Q: The target is an ACT domain-containing protein from Colwelliaceae: MALTLKRLNESFTIHRLSKERDIPDQVFTAPIYFIAKTFNEVSIVLPENIKINSDAIETNWQALEVVGPLDFSLTGILSRIATLLANESISIFAISTFDTDYILVKKEAISAAIETLKLNDYNVIE

The starting binder is: GLPLTVHIDDPEKAREAYDFAIKVLKKAIKYEKDPEAKKALEKALKEAKEGRKEVDKNPDAYVEQAKKSKGKKFFLIIGAYKASQ

Modelled complex:
Amino acid sequence: MALTLKRLNESFTIHRLSKERDIPDQVFTAPIYFIAKTFNEVSIVLPENIKINSDAIETNWQALEVVGPLDFSLTGILSRIATLLANESISIFAISTFDTDYILVKKEAISAAIETLKLNDYNVIE
Amino acid sequence: GLPLTVHIDDPEKAREAYDFAIKVLKKAIKYEKDPEAKKALEKALKEAKEGRKEVDKNPDAYVEQAKKSKGKKFFLIIGAYKASQ
Repeated sequence: MALTLKRLNESFTIHRLSKERDIPDQVFTAPIYFIAKTFNEVSIVLPENIKINSDAIETNWQALEVVGPLDFSLTGILSRIATLLANESISIFAISTFDTDYILVKKEAISAAIETLKLNDYNVIE
Repeated sequence: GLPLTVHIDDPEKAREAYDFAIKVLKKAIKYEKDPEAKKALEKALKEAKEGRKEVDKNPDAYVEQAKKSKGKKFFLIIGAYKASQ
């Protein structure tokens, strides 16, 4: 059974904040968000309609969610997808959560990414 | 639940990471409406508080354990909403 990815309806922004800044409460009102902290910065991924002040922003990201089937082993799924897209020179921003993976690609590349995945036996729901 | 991993071989930076995680988790719990997601966040908060205490308990022993793992990575909890059908 082919693995399915779902294109999310939202467009996403990736924000950079300094490590000293408080996370704006607006972030937590979003239906989906990702927060990552390193020693030097905080990164926040949000639907574009959620506006916050930040030190830098990258807009126009589209997201593919790995959905299923949940047959067996999900190990290596992100690695294989990243390799397929890298072979087509498509840059990604990958987010792994406990439950699933998200692959973000720029709006200009999403159609090519979906075509590449379909040619490699993935099912993609738009 | 959401994973919380702190891989830091510096007790001061580990404290900073746990303090940040605790702050973010408290806010996420405040705004979370789904009972099962809230339970997962509360469990992650408890784990972050326990980790914070462990760093303070014996920072020299913490450094020795961290060196064995060679971990310098950490990541914070990512909240994700999935629309149910």

All structures and outcomes here are computed, not measured.

Q: Round 1 changes the binder's F to Q at position 20, A to K at 28 and Y to Q at 31. On the target, these helix residues meet I23, I35, K37 and V42 (position 20), F28 (both others) and D25 and T29 (position 31). What is the predicted consequence?

A: Probably weaker engagement. No reliable pose emerges, perhaps because polar side chains now face greasy surface.

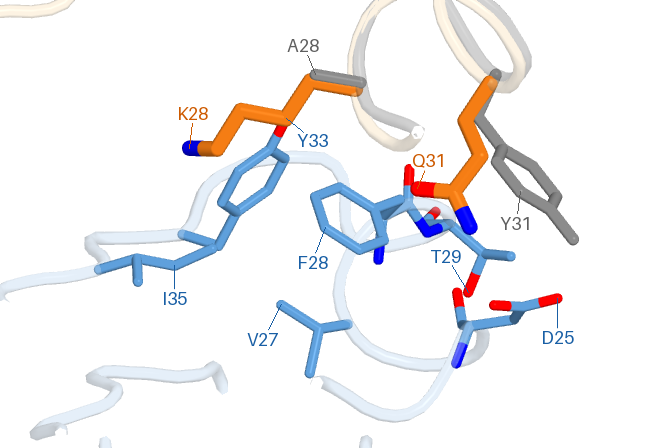
Y to Q at position 31 and A to K at 28 near target D25 and F28, with old side chains gray, new ones orange and target residues blue. These views use one predicted model apiece and draw its polar contacts as dashes; the text counts only contacts that most of the models share.

Q: Round 2 tries Y to D at position 31, F to V at 74 and K to A at 82. Y31 hydrogen-bonds to target D25, F74 covers target K37 to F39, and K82 pairs with target E65. How would engagement change?

A: It is predicted to weaken, with placement uncertain. Aspartate could repel target D25.

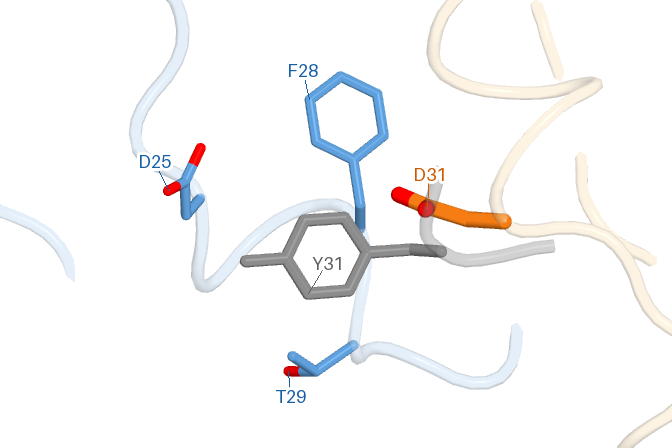
Y to D at position 31, beside target D25 and F28.

Q: Round 3 makes A to S at position 28 and Y to H at 31, both against target F28, plus I to L at 77, grazing target I35. How does binding look?

A: Poor: predicted binding deteriorates, without a dependable pose. Serine and histidine may be too polar for that ring.

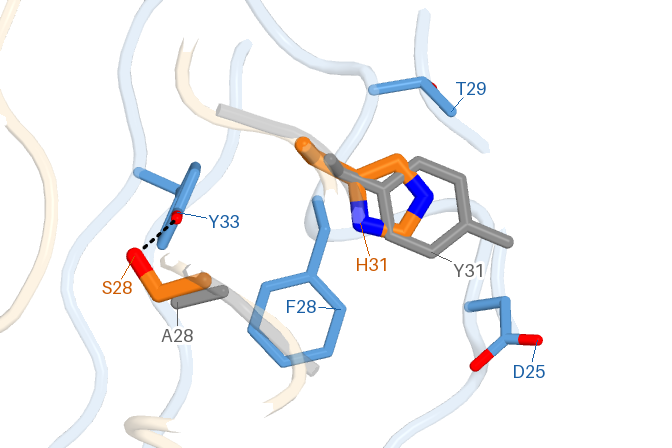
Y to H at position 31 and A to S at 28, near target F28.

Q: Round 4 brings F to W at position 20, over target I35, A to V at 80, brushing target Y33, and Y to F at 81, backbone-bonded to target P31. Is association less stable?

A: No, it is predicted to be more stable, making this the running best. W20 retains most of the old packing, V80 bonds backbone to backbone with target Y33, and F81 meets target I32, I95 and Y102. Strand pairing and burial may outweigh the lost salt bridge to target E65.

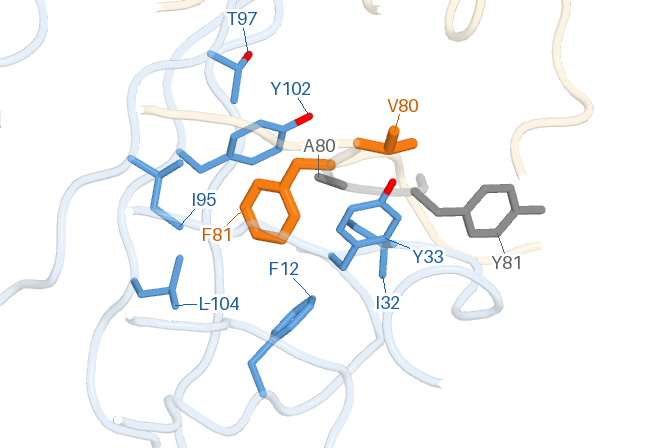
Y to F at position 81 and A to V at 80, near target I32 and Y33.

Q: Round 5 tries L to Q at position 2, skimming target F98, E to R at 16, now without steady contact, and F to T at 75, on target T38. What follows for engagement?

A: It is probably weaker, with no trustworthy pose. Losing hydrophobic side chains may matter.

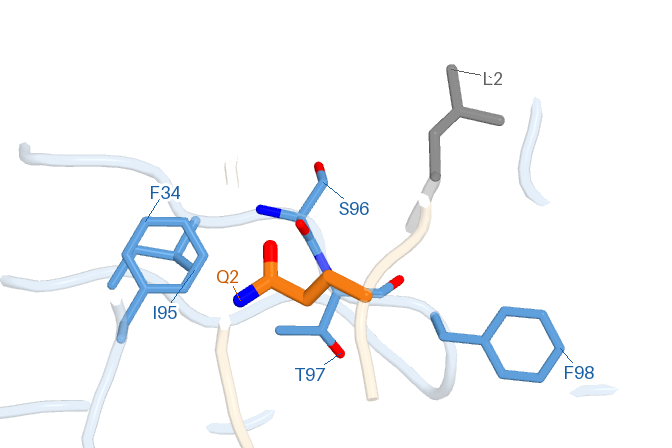
L to Q at position 2, near target T97 and F98.

Q: Round 6 makes V to I at position 24 and A to I at 28, both on target F28, and K to L at 82, grazing target P31. How would engagement change?

A: It weakens in the prediction, and the pose is unresolved. Bulkier residues may crowd target F28.

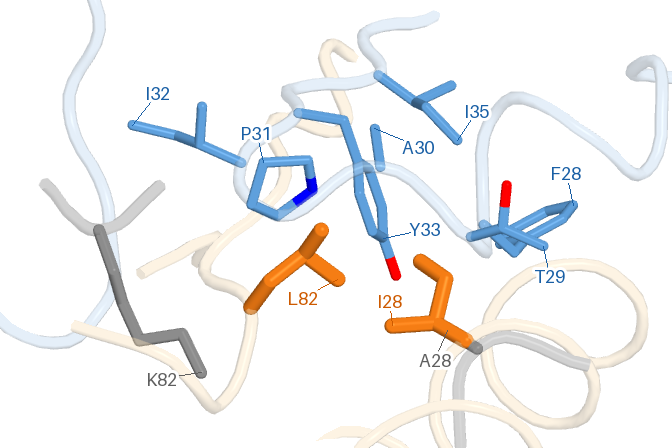
K to L at position 82 and A to I at 28, near target P31 and F28.

Q: Round 7 has K to R at position 27, salt-bridged to target D25, K to V at 73, brushing target F39, and A to P at 83, without steady contact. How does binding look?

A: Unremarkable: predicted binding is about unchanged, so the running best stays. R27 preserves the charge pair and bonds to target I23's backbone. V73 gains target F39 as F74 loses it, possibly an even trade.

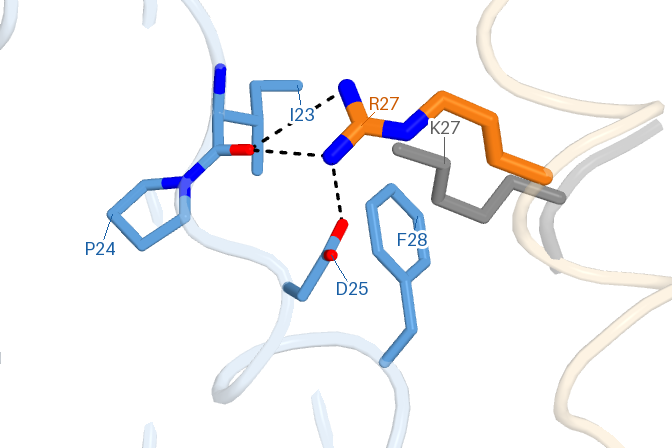
K to R at position 27, beside target I23 and D25.

Q: Round 8 makes I to K at position 77, G to V at 79 and F to Y at 81. I77 rests on target F34, G79 skims it, and F81 meets target I32, I95 and Y102. Is association less stable?

A: No, modelled stability rises, and these mutations carry forward. K77 and Y81 touch less, but V79 covers target F34 and T97, and F75 backbone-bonds to target K37. Valine plausibly suits a strand better than flexible glycine.

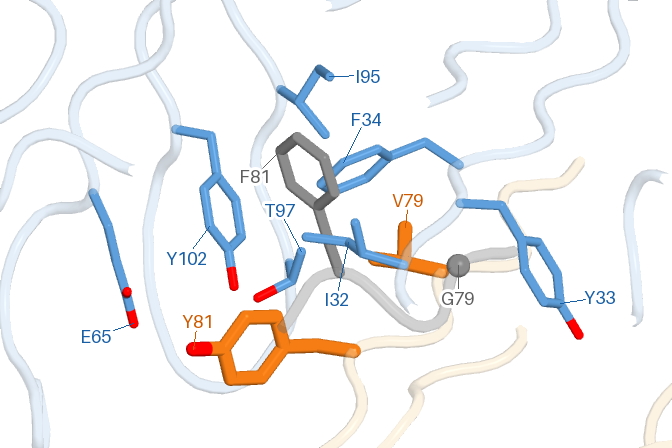
F to Y at position 81 and G to V at 79, near target I32 and F34.

Q: Round 9 tries P to A at position 3, on target F98, V to T at 24, on target F28, and L to Y at 76, backbone-bonded to target K37. What is the predicted consequence?

A: Probably stronger engagement, giving a new running best. The pose shifts: A3 meets target T97, T24 keeps its contact, and Y76 spans target K37 to F39. I78 and V80 now backbone-bond to target K37 and I35, suggesting a better strand register.

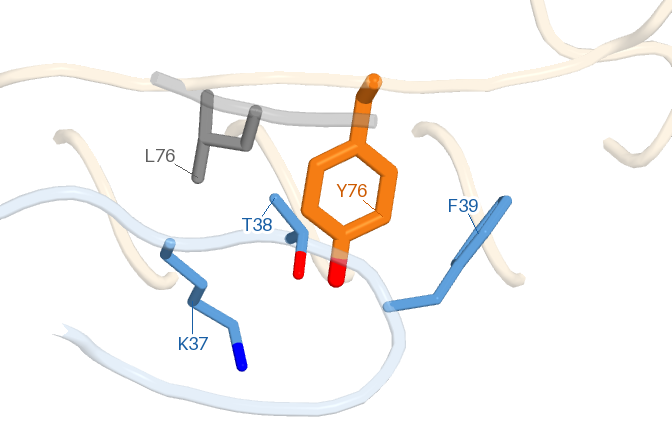
L to Y at position 76, beside target K37, T38 and F39.

Q: Round 10 makes Y to L at position 76, V to G at 79 and K to G at 82. These currently contact target K37 to F39, A36, and P31 and Y33, respectively. How would engagement change?

A: It is predicted to weaken greatly. The binder shifts, all three positions largely let go, and the backbone bonds at 78 and 80 disappear. Glycines probably loosen the strand.

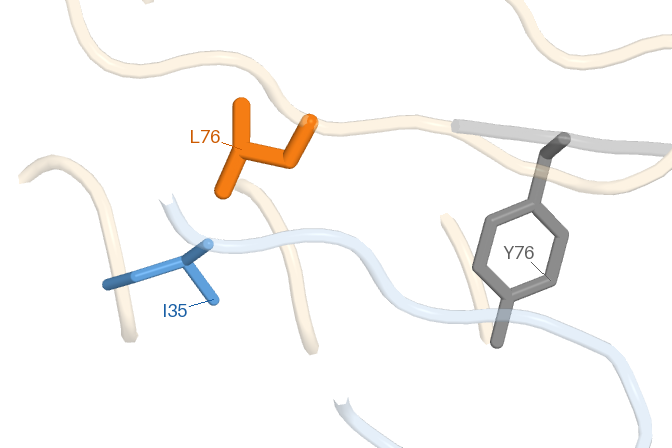
Y to L at position 76, near target I35.

Q: Round 11 has Y to K at position 76, on target K37 to F39, K to I at 77, grazing target T38, and V to T at 80, paired with target I35. How does binding look?

A: Poor: computed binding declines. In a shifted pose, K76 meets target A36, T80 meets target F34, and I78 loses its backbone bond. Lysine probably cannot replace the ring's broad packing.

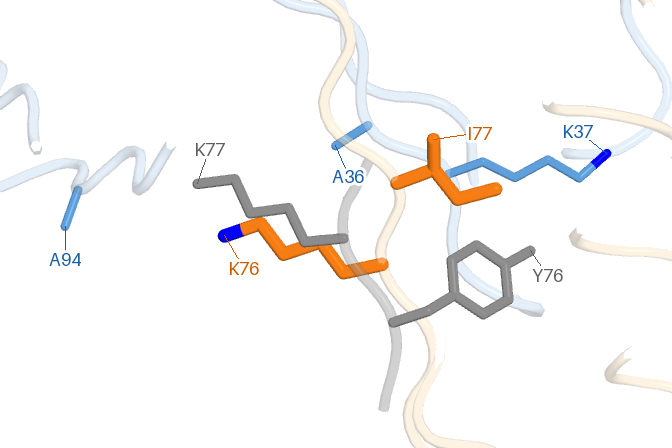
Y to K at position 76 and K to I at 77, near target A36 and K37.

Q: Round 12 tries W to F at position 20, on target I35, K to Q at 23, paired with target D22, and K to D at 82, on target P31 and Y33. Is association less stable?

A: Yes, far less in the prediction, with no reliable pose. Phenylalanine served in the starting binder, so the lost lysines seem likelier causes.

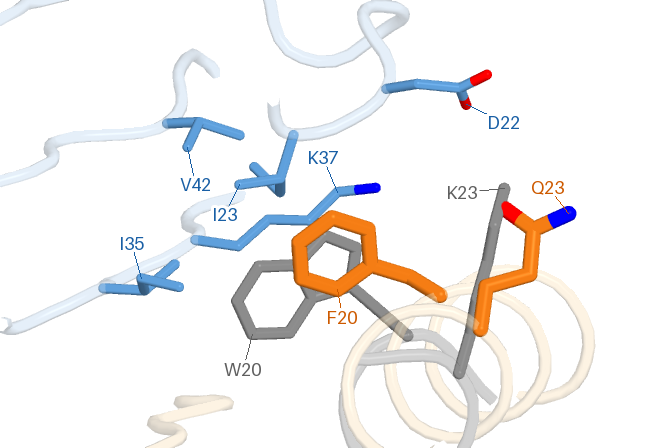
W to F at position 20 and K to Q at 23, near target I35 and D22.

Q: Round 13 makes T to P at position 5, H to P at 7 and K to R at 30, none steadily touching the target. What follows for engagement?

A: It is probably stronger, and this becomes the running best. Only P5 makes contact, with target S96. Elsewhere, E16 pairs with target K37 and K82 bonds to target A30's backbone. Prolines may stiffen the loop, though the contacts alone leave the cause unclear.

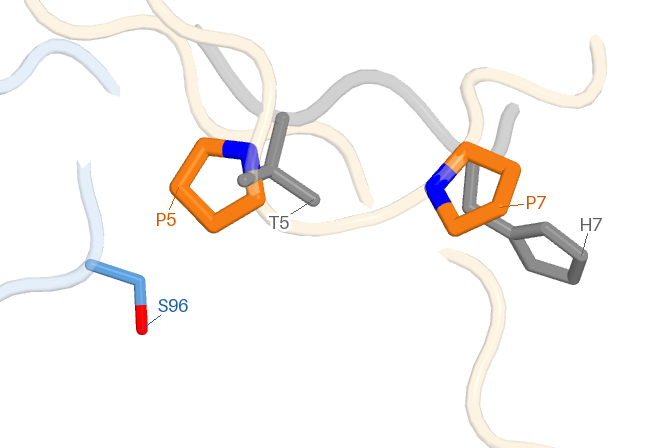
T to P at position 5 and H to P at 7, with target S96.

Q: Round 14 brings E to W at position 16, V to M at 80 and K to I at 82, which bond to target K37, I35 and Y33, respectively. How would engagement change?

A: Predicted engagement falls sharply, with no dependable pose. Tryptophan cannot keep the salt bridge, and the strand mutations may disturb pairing.

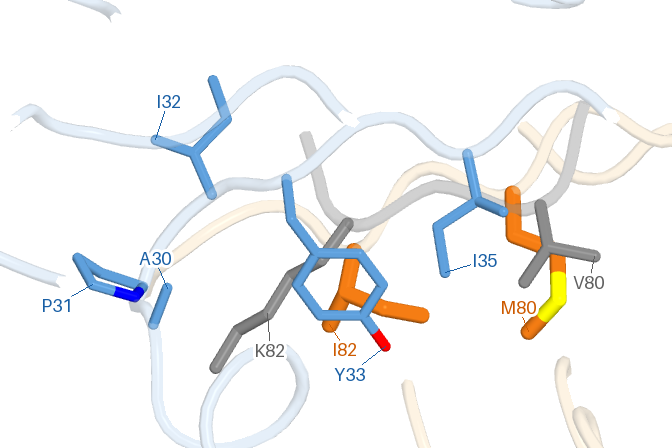
K to I at position 82 and V to M at 80, near target Y33 and I35.

Q: Round 15 tries P to T at position 5, on target S96, plus K to Y at 27 and Y to M at 31, both gripping target D25 and F28. How does binding look?

A: Very poor: modelled binding drops steeply. Y27 and M31 keep target F28 but abandon D25, while T5 disengages and E16's salt bridge goes. Packing alone apparently cannot replace those polar bonds.

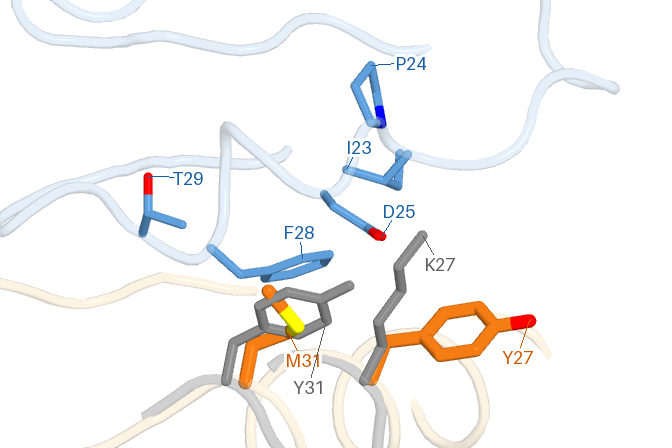
K to Y at position 27 and Y to M at 31, beside target D25 and F28.

Q: Round 16 makes Y to L at position 76, on target K37 to F39, V to L at 80, paired with target I35, and Y to K at 81, contacting target F34, T97 and D99. Is association less stable?

A: Yes, predicted stability falls greatly. L76 and L80 backbone-bond to target K37 and Y33, suggesting the earlier register has returned. K81 pairs with target E65 but sits near target K6, a likely repulsion.

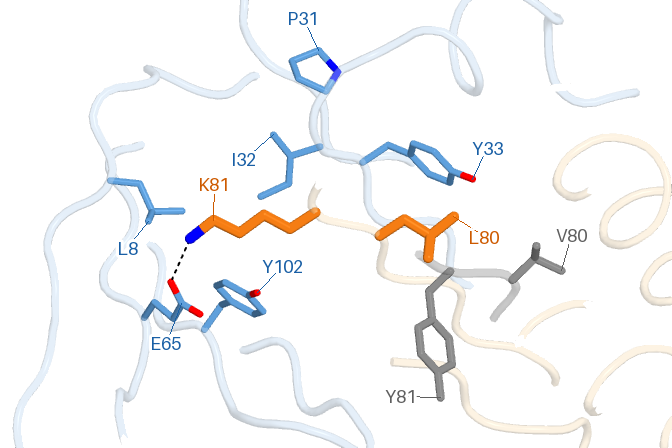
Y to K at position 81 and V to L at 80, near target Y33 and E65.

Q: Which design is best overall?

A: The one from round 13, which also carries rounds 4, 8 and 9. It has a confidently modelled interface and is predicted to bind far better than the start: GLALPVPIDDPEKAREAYDWAIKTLKKAIRYEKDPEAKKALEKALKEAKEGRKEVDKNPDAYVEQAKKSKGKKFFYKIVVYKASQ

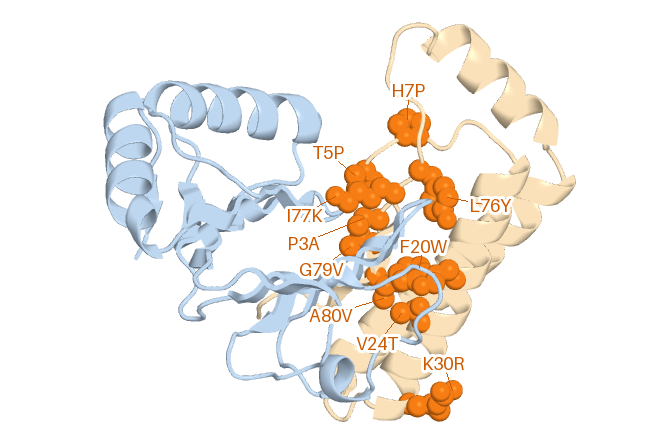
The final complex, with target pale blue, binder pale orange and changed side chains as orange spheres.

Q: What does this target want from a binder?

A: Mutations came in groups, so individual credit is inferred. The predictions favor a strand pairing with target Y33, I35 and K37 through binder positions 82, 80 and 78, with valines at 79 and 80, lysine at 82, and tyrosines at 76 and 81 covering target K37 to F39 and F34. P5 adds packing on target S96.

On the helix, they favor an aromatic at 20, compact residues at 24 and 28 against target F28, and a positive charge at 27 with tyrosine at 31 for target D25. E16 and K23 complement target K37 and D22. They disfavor glycines in the strand, bulk at 28, and giving up those tyrosines or charge pairs.